# Fitting a minibinder to a Streptomyces NUDIX hydrolase

An arginine marked one end of the site, its long, positively charged side chain following a serine and an alanine along a strand. Nearby lay a patch of valines and leucines, bordered by loops. The target was a NUDIX hydrolase from Streptomyces, possibly just one domain of it, and the binder was a helical miniprotein of 78 residues.

Target sequence: MTPALARVELLVWRPANPRDPGDLAAGWPEVLQVRAGASPWRLPGVALRAGEPVRAAAARVAYAVGLTLPARTRVLSAHRQPDTSGGPVRLTLVVDGGWVVAFEVPRSAEELVPCRCQPTTHRRRWAHAETADPATLDALRAALSHPAREESQPR

Starting binder: SNELLNKIIIYVVEKLENITAAQLALLIDLLQEEAKKSGDDEVTLEDARKALERGREEDTDPETQAMFDAFEEFLNQQ

Modelled complex:
């Protein structure tokens, strides 16, 4: 299947203060990142399929990381980003995947970052916000301004 | 940081919740084409208004018109 025009990524974040997720005095949140093989660490995401609603794609990503989405879909940023496979420039939508508390991501990651050329084990990490790229920081700032009203649920 | 295109996309996606890749591609193409016609490096408010007008004239699909309704709503708040 050819790449779609859009990619949907989830910002899944772990606040320093779970009692008040927007409280930066306790420190910056961590963000969930994934990689396949030697690829750069990035937010978990999938290509948006033809005819697929944005929320449905976000749900596929959430399922892959073992979470359910917040009830309301929030788009935190929209940026044009290079595709790691060298394809055309794509639109990347960062959707709020919600926040979690001390949550270990327990699911297999085989569907997190589809790689047609290399069926490898995906790796996962929690990354400190100060080491995240500018696009991820922009999305995180948006999420912190209006934190999701409900915590993301483990599946 | 001064990305009217980005703000339009965010508003429309949140308003509709079920927007598709085809609708997003159309919206982006309309906006970028008007900016190109005007010689603008970034989409301006005037470019966006022209893009909306042309989009409504060229696509009669009800779901796409709903997208244009959300787009118009954003512009009316500017």
């Amino acid at each position: 299947m050819t790449p779609a025009l859009a990619r949907v990524e989830l910002l899944v974040w772990r606040p320093a203060n779970p009692r008040d997720p927007g409280d930066l005095a306790a420190g910056w949140p961590e963000v969930l990142q994934v990689r396949a093989g030697a690829s750069p660490w990035r937010l978990p995401g999938v290509a948006l399929r033809a005819g697929e609603p944005v929320r449905a794609a976000a749900a596929r990503v959430a399922y892959a990381v073992g979470l359910t989405l917040p009830a309301r879909t929030r788009v935190l940023s929209a940026h044009r980003q290079p595709d790691t496979s060298g394809g055309p420039v794509r639109l990347t939508l960062v959707v709020d995947g919600g926040w979690v508390v001390a949550f270990e991501v327990p699911r297999s990651a085989e569907e997190l970052v589809p790689c047609r050329c290399q069926p490898t084990t995906h790796r996962r990490r929690w990354a400190h916000a100060e080491t995240a790229d500018p696009a991820t920081l922009d999305a995180l700032r948006a999420a912190l301004s209006h934190p999701a009203r409900e915590e993301s649920q483990p599946r | 940081s001064n990305e009217l295109l980005n703000k339009i996309i965010i508003y429309v996606v949140e308003k509709l919740e079920n927007i598709t890749a085809a609708q997003l591609a159309l919206l982006i193409d309309l906006l970028q084409e008007e900016a190109k016609k005007s010689g603008d490096d970034e989409v301006t408010l005037e470019d966006a208004r022209k893009a909306l007008e042309r989009g409504r004239e060229e696509d009669t699909d009800p779901e796409t018109q709903a997208m244009f309704d959300a787009f118009e709503e954003f512009l009316n708040q500017q």

Nothing was measured in a lab: every structure was predicted, and every outcome was a computed judgment of the interface.

At the start, the binder's first helix lay along the target's strand from Val75 to Ala78, with Asn6 and Glu14 hydrogen bonding to the target's backbone. A loop then passed the target's Pro53 and Val54, and the second helix reached its Leu48 and Leu91. Each trial made one or more swaps in the baseline, the best design up to that point.

## The faces of the two helices

The first trial paired E3H with A25M and was predicted to be neutral. Position 3, in the first helix, had no steady contact with the target as either glutamate or histidine. In the second helix, Met25 reached the target's Leu5, where alanine had made no lasting contact. That added touch brought no net gain, and the starting design remained the baseline.

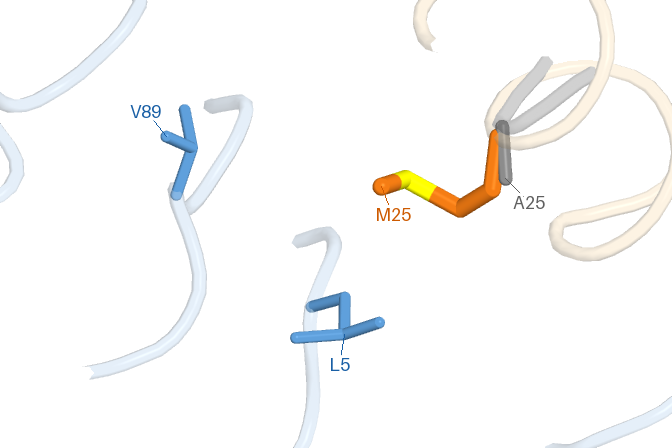
The A25M swap near the target's Leu5 and Val89, with the old side chain in gray, the new one in orange and target residues in blue. Dashes in these pictures mark polar contacts in a single prediction; a bond that most other predictions lack is treated as absent in the text.

With V13L, the modelled interface deteriorated. Val13, in the first helix, had nestled against the target's Val54 and Val75, whereas the leucine version could not be placed on the target with confidence. Leucine is just as greasy but reaches farther, so the space may have been too tight for it. Valine stayed.

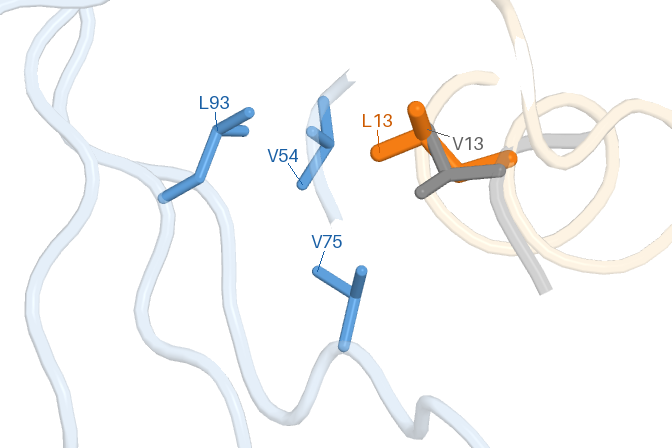
V13L beside the target's Val54, Val75 and Leu93.

A21L was predicted to improve binding. Ala21, early in the second helix, had rested on the target's Leu48. Leucine kept that contact and extended to the target's Ala6, while the binder's Ile10 gained a contact with Ala78. The larger side chain probably filled nonpolar space that a methyl group had left open. This design became the baseline.

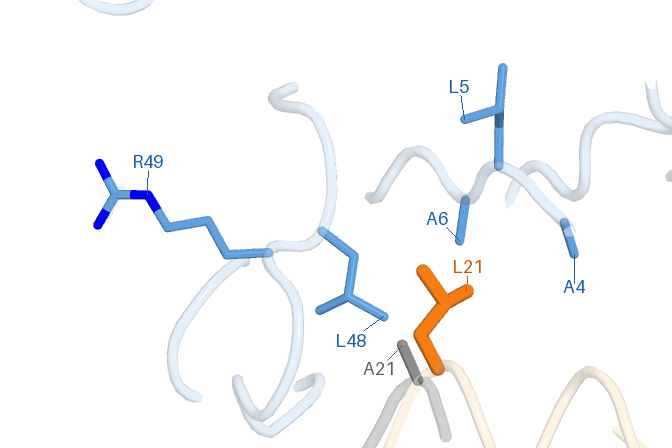
A21L among the target's Ala4, Leu5, Ala6, Leu48 and Arg49.

## The first helix and the connecting loop

N2H and E14D together were expected to hurt badly. The binder's Asn2 had only grazed the target's Arg80, and histidine found no steady partner. Glu14 had lain against the target's Arg74 and Val75 and hydrogen bonded to the Val75 backbone; Asp14 merely brushed that stretch. The contacts of binder Ile10 with Ala78 and binder Glu17 with Thr73 also vanished. Aspartate keeps the charge but is one carbon shorter, so lost reach was a plausible cause, though the pairing prevented a firm verdict. Neither swap was kept.

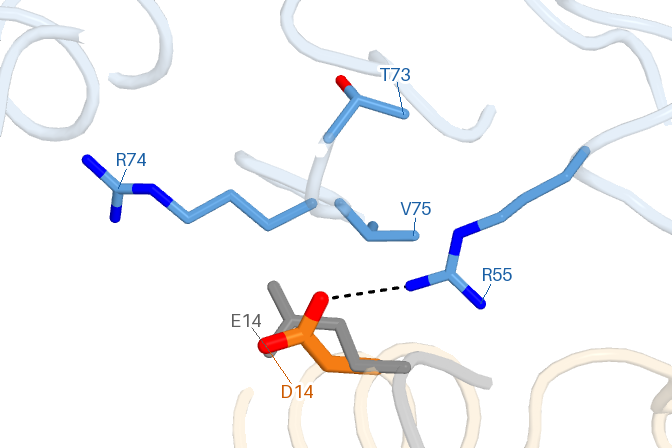
E14D with the target's Arg55, Thr73, Arg74 and Val75.

Combining I19V with A25V gave what was expected to be a weaker binder. In the loop, Ile19 had only skimmed target residues 52 to 54 in this baseline, while Val19 sat against Val54 and formed a backbone hydrogen bond with it. Val25, however, lost alanine's faint contact with the target's Thr2 and Ala4. The binder's Glu17 also left Thr73, and its Leu24 left Leu91. Those losses may have outweighed the local gain, and the pair was dropped.

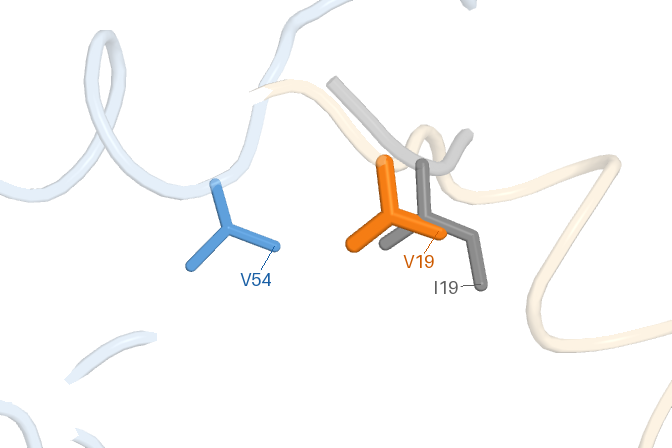
I19V next to the target's Val54.

The modelled interface deteriorated sharply with L5M and E17I. The binder's Leu5 had leaned on the target's Arg80, which methionine hardly reached. In the loop, Ile17 contacted the target's Arg55 instead of Thr73, so an acidic side chain had given way to a hydrocarbon beside a positive charge. Either change could have been costly, and both were discarded.

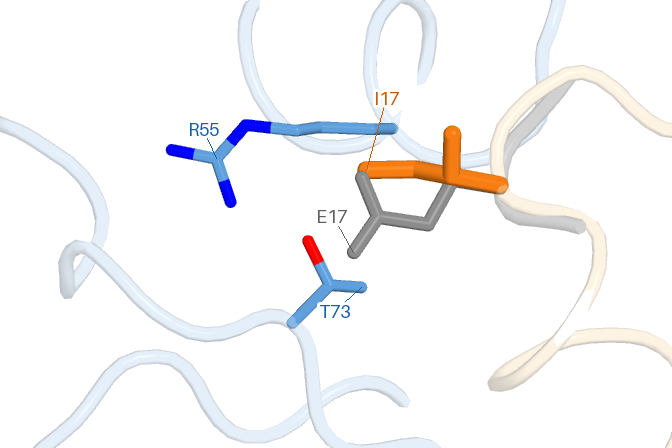
E17I near the target's Arg55 and Thr73.

N6Y, on its own, was predicted to be strongly deleterious. Asn6 had sat against the target's Ala78 and hydrogen bonded to its backbone. Tyrosine spread over Ala78, His79 and Arg80 and bonded to the Arg80 backbone instead. Meanwhile, the binder's Leu5, Ile9 and Glu17 lost their respective contacts with Arg80, Ala78 and Thr73. The bulky ring seemed to make its own contacts at the expense of the rest of the helix, and it was not retained.

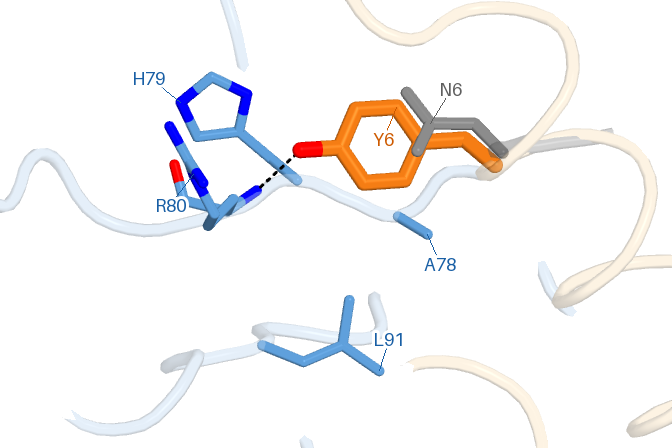
N6Y alongside the target's Ala78, His79, Arg80 and Leu91.

## Across the interface and away from it

The triple swap E14A, N18V and L21V was predicted to impair binding severely. It altered Glu14 at the target's Arg74 and Val75, Asn18 at its Pro53, and Leu21 at its Ala6 and Leu48. No reliable bound arrangement emerged, so the new contacts could not be read. Disturbing both helices and the loop at once may have removed too much support, and the baseline stood.

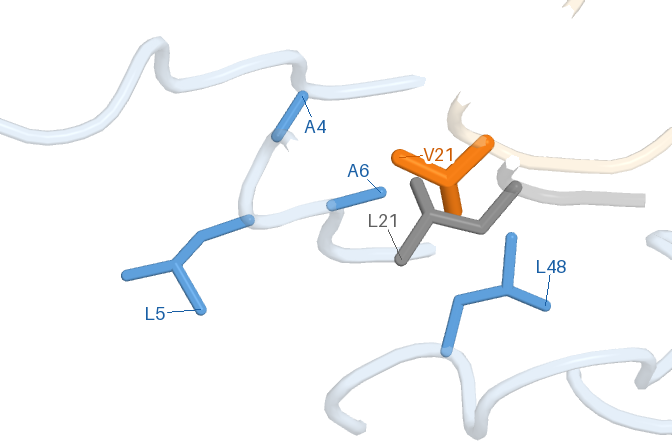
L21V with the target's Ala4, Leu5, Ala6 and Leu48.

T64F was expected to hurt. Position 64, in the binder's fourth helix, had no steady target contact before or after, yet binder Ile10 lost Ala78 and binder Glu17 lost Thr73. The contacts did not explain how this distant swap acted. Threonine was kept.

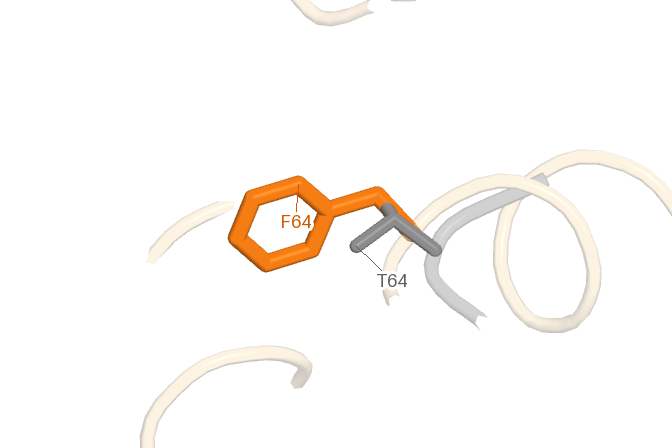
T64F, with no target residue close enough to be drawn.

A much weaker binder was expected from N2D, E14A and N18A. Asp2 grazed the target's Arg80 just as asparagine had. Ala14 gave up the Val75 hydrogen bond and the packing there and on Arg74, retaining only a faint touch on Thr73, and Ala18 scarcely reached the target's Pro53. The set was dropped. Each of the three trials replacing Glu14 had now fared much worse, which suggested that it mattered, although none changed it alone.

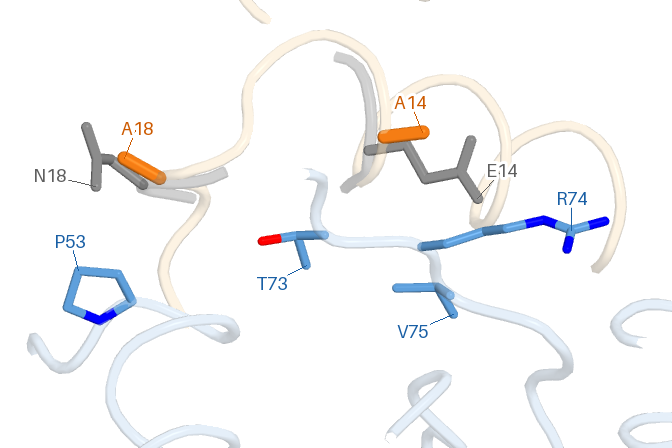
E14A and N18A near the target's Pro53, Thr73, Arg74 and Val75.

## The arginines and the target's N-terminus

With N6D, E17P and D29F, the modelled interface improved. Asp6 traded asparagine's contacts with the target's Ala78 for a salt bridge to Arg80, adding a complementary charge without the bulk of tyrosine. Pro17 kept the contact with the target's Thr73 and added packing on Arg55, along with backbone hydrogen bonding to Val54 and Arg55. Proline restricts the backbone and may have held the loop in a suitable shape. In the second helix, Phe29 settled on the target's Met1, a nonpolar side chain that aspartate had hardly touched. The credit could not be divided, and all three entered the baseline.

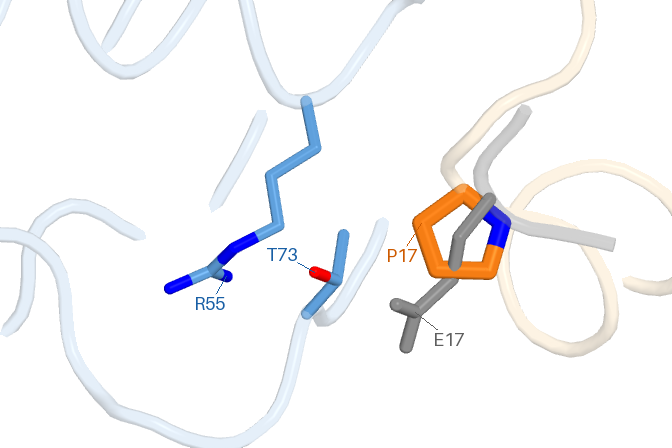
E17P beside the target's Arg55 and Thr73.

L21P with A25R was predicted to be highly deleterious. In the new baseline, Leu21 rested on the target's Leu5 and Ala25 lightly touched its Pro3; after the swaps, the binder had no trustworthy placement. Proline could have disturbed the second helix while removing leucine's reach, and arginine could have crowded the target's N-terminal loop. Neither went forward.

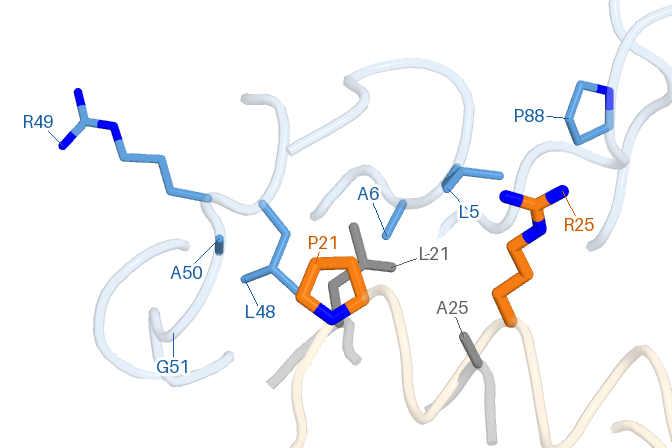
L21P and A25R with the target's Leu5, Ala6, Leu48, Arg49, Ala50, Gly51 and Pro88.

A25G plus L26F was also expected to hurt considerably. Gly25 just brushed the target's Ala4, while Phe26 reached its Met1 from a position that had lacked steady contact. The binder's Asn2 gained a backbone hydrogen bond to Arg80, but its Val13, Pro17 and Ile19 lost their packing on Leu93, Arg55 and Val54, respectively. Gains at the edges apparently came at the cost of the center, perhaps because glycine loosened the helix or the ring shifted it. The baseline was unchanged.

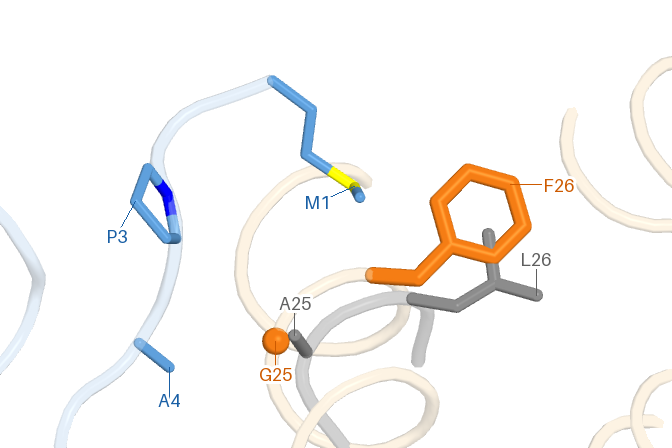
A25G and L26F by the target's Met1, Pro3 and Ala4.

N18D and A25S were together predicted to be beneficial. Asp18, nearly the same shape as asparagine, stayed on the target's Pro53 and added a salt bridge to Arg55. Ser25 lay against the target's Pro3 and hydrogen bonded to the Ala4 backbone, a good use of a small hydroxyl beside a loop. Elsewhere, binder Asn2 gained a backbone hydrogen bond to Arg80, Asp6 came to rest on Ala78, and Ile9 reached Leu91. Both swaps were carried forward, their separate contributions unknown.

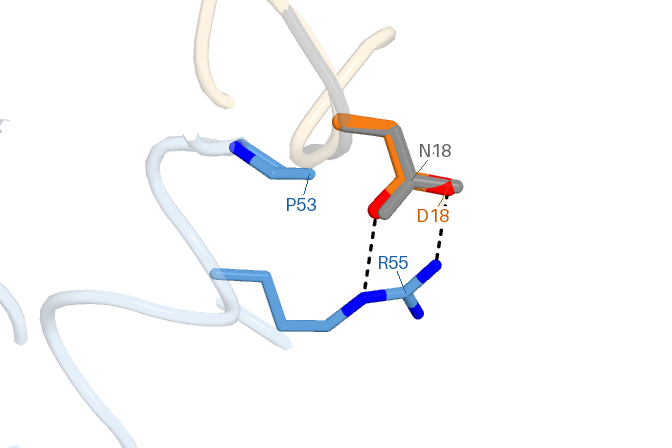
N18D with the target's Pro53 and Arg55.

## Where the loop meets the second helix

L21Y was predicted to impair binding. Leu21 had been touching the target's Ala4 and Leu48. Tyrosine contacted the target's Ala4, Leu5 and Ala6 but left Leu48, and the binder's Ser25 lost its hydrogen bond to Ala4. Since leucine had also outperformed alanine, this spot appeared to suit a medium-sized aliphatic side chain. Leucine remained.

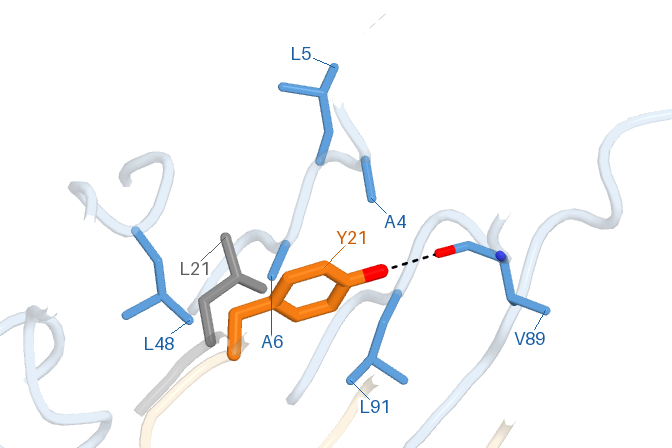
L21Y among the target's Ala4, Leu5, Ala6, Leu48, Val89 and Leu91.

After P17H, the modelled interface deteriorated markedly. Histidine only skimmed the target's Pro53, Val54 and Arg55, losing proline's backbone hydrogen bonding and its packing on Arg55 and Thr73. The binder's Asp18 lost its salt bridge to Arg55, and its Thr20 left Gly51. This single swap supported the idea that proline positioned the whole loop, and Pro17 stayed.

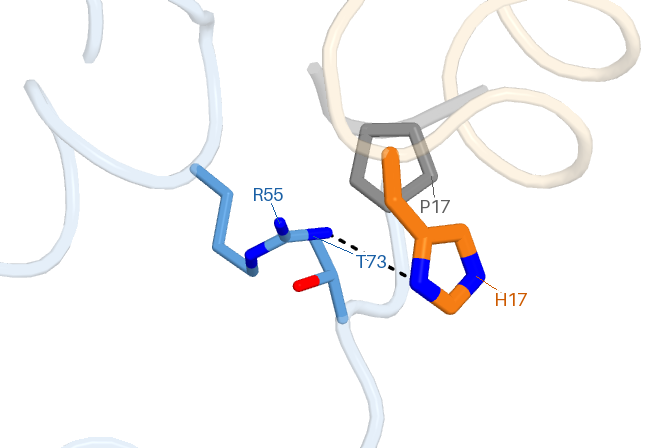
P17H near the target's Arg55 and Thr73.

## The resulting complex

The best design carried N6D, E17P, N18D, A21L, A25S and D29F. It was expected to be a much stronger binder than the start, and its interface was modelled with confidence.

Final binder: SNELLDKIIIYVVEKLPDITLAQLSLLIFLLQEEAKKSGDDEVTLEDARKALERGREEDTDPETQAMFDAFEEFLNQQ

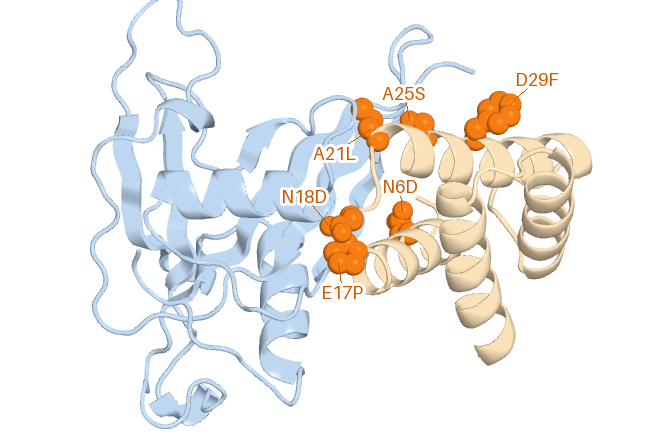
The whole final complex, with the target in pale blue, the binder in pale orange and side chains that differ from the start as orange spheres.

## What this target wanted

The predictions favored a nonpolar face on the binder's first helix, with Ile9, Ile10 and a compact Val13 covering the target's Val54, Val75, Ala78, Leu91 and Leu93. They also favored short acidic side chains at binder positions 6 and 18, facing the target's Arg80 and Arg55, and a longer glutamate at 14 against Arg74, though these preferences came from combined swaps.

In the loop, the models preferred proline at 17, which joined Ile19 in hydrogen bonding to the target's backbone around Val54. On the second helix, they favored leucine at 21 against the target's Leu48. With less certainty, they supported serine at 25 by the Ala4 backbone and phenylalanine at 29 on Met1.

The clearest things to avoid were tyrosine at binder positions 6 and 21, leucine at 13 and histidine in place of Pro17, with shortening Glu14 another likely liability. Across these predictions, a new contact was seldom worth having if its neighbors lost theirs.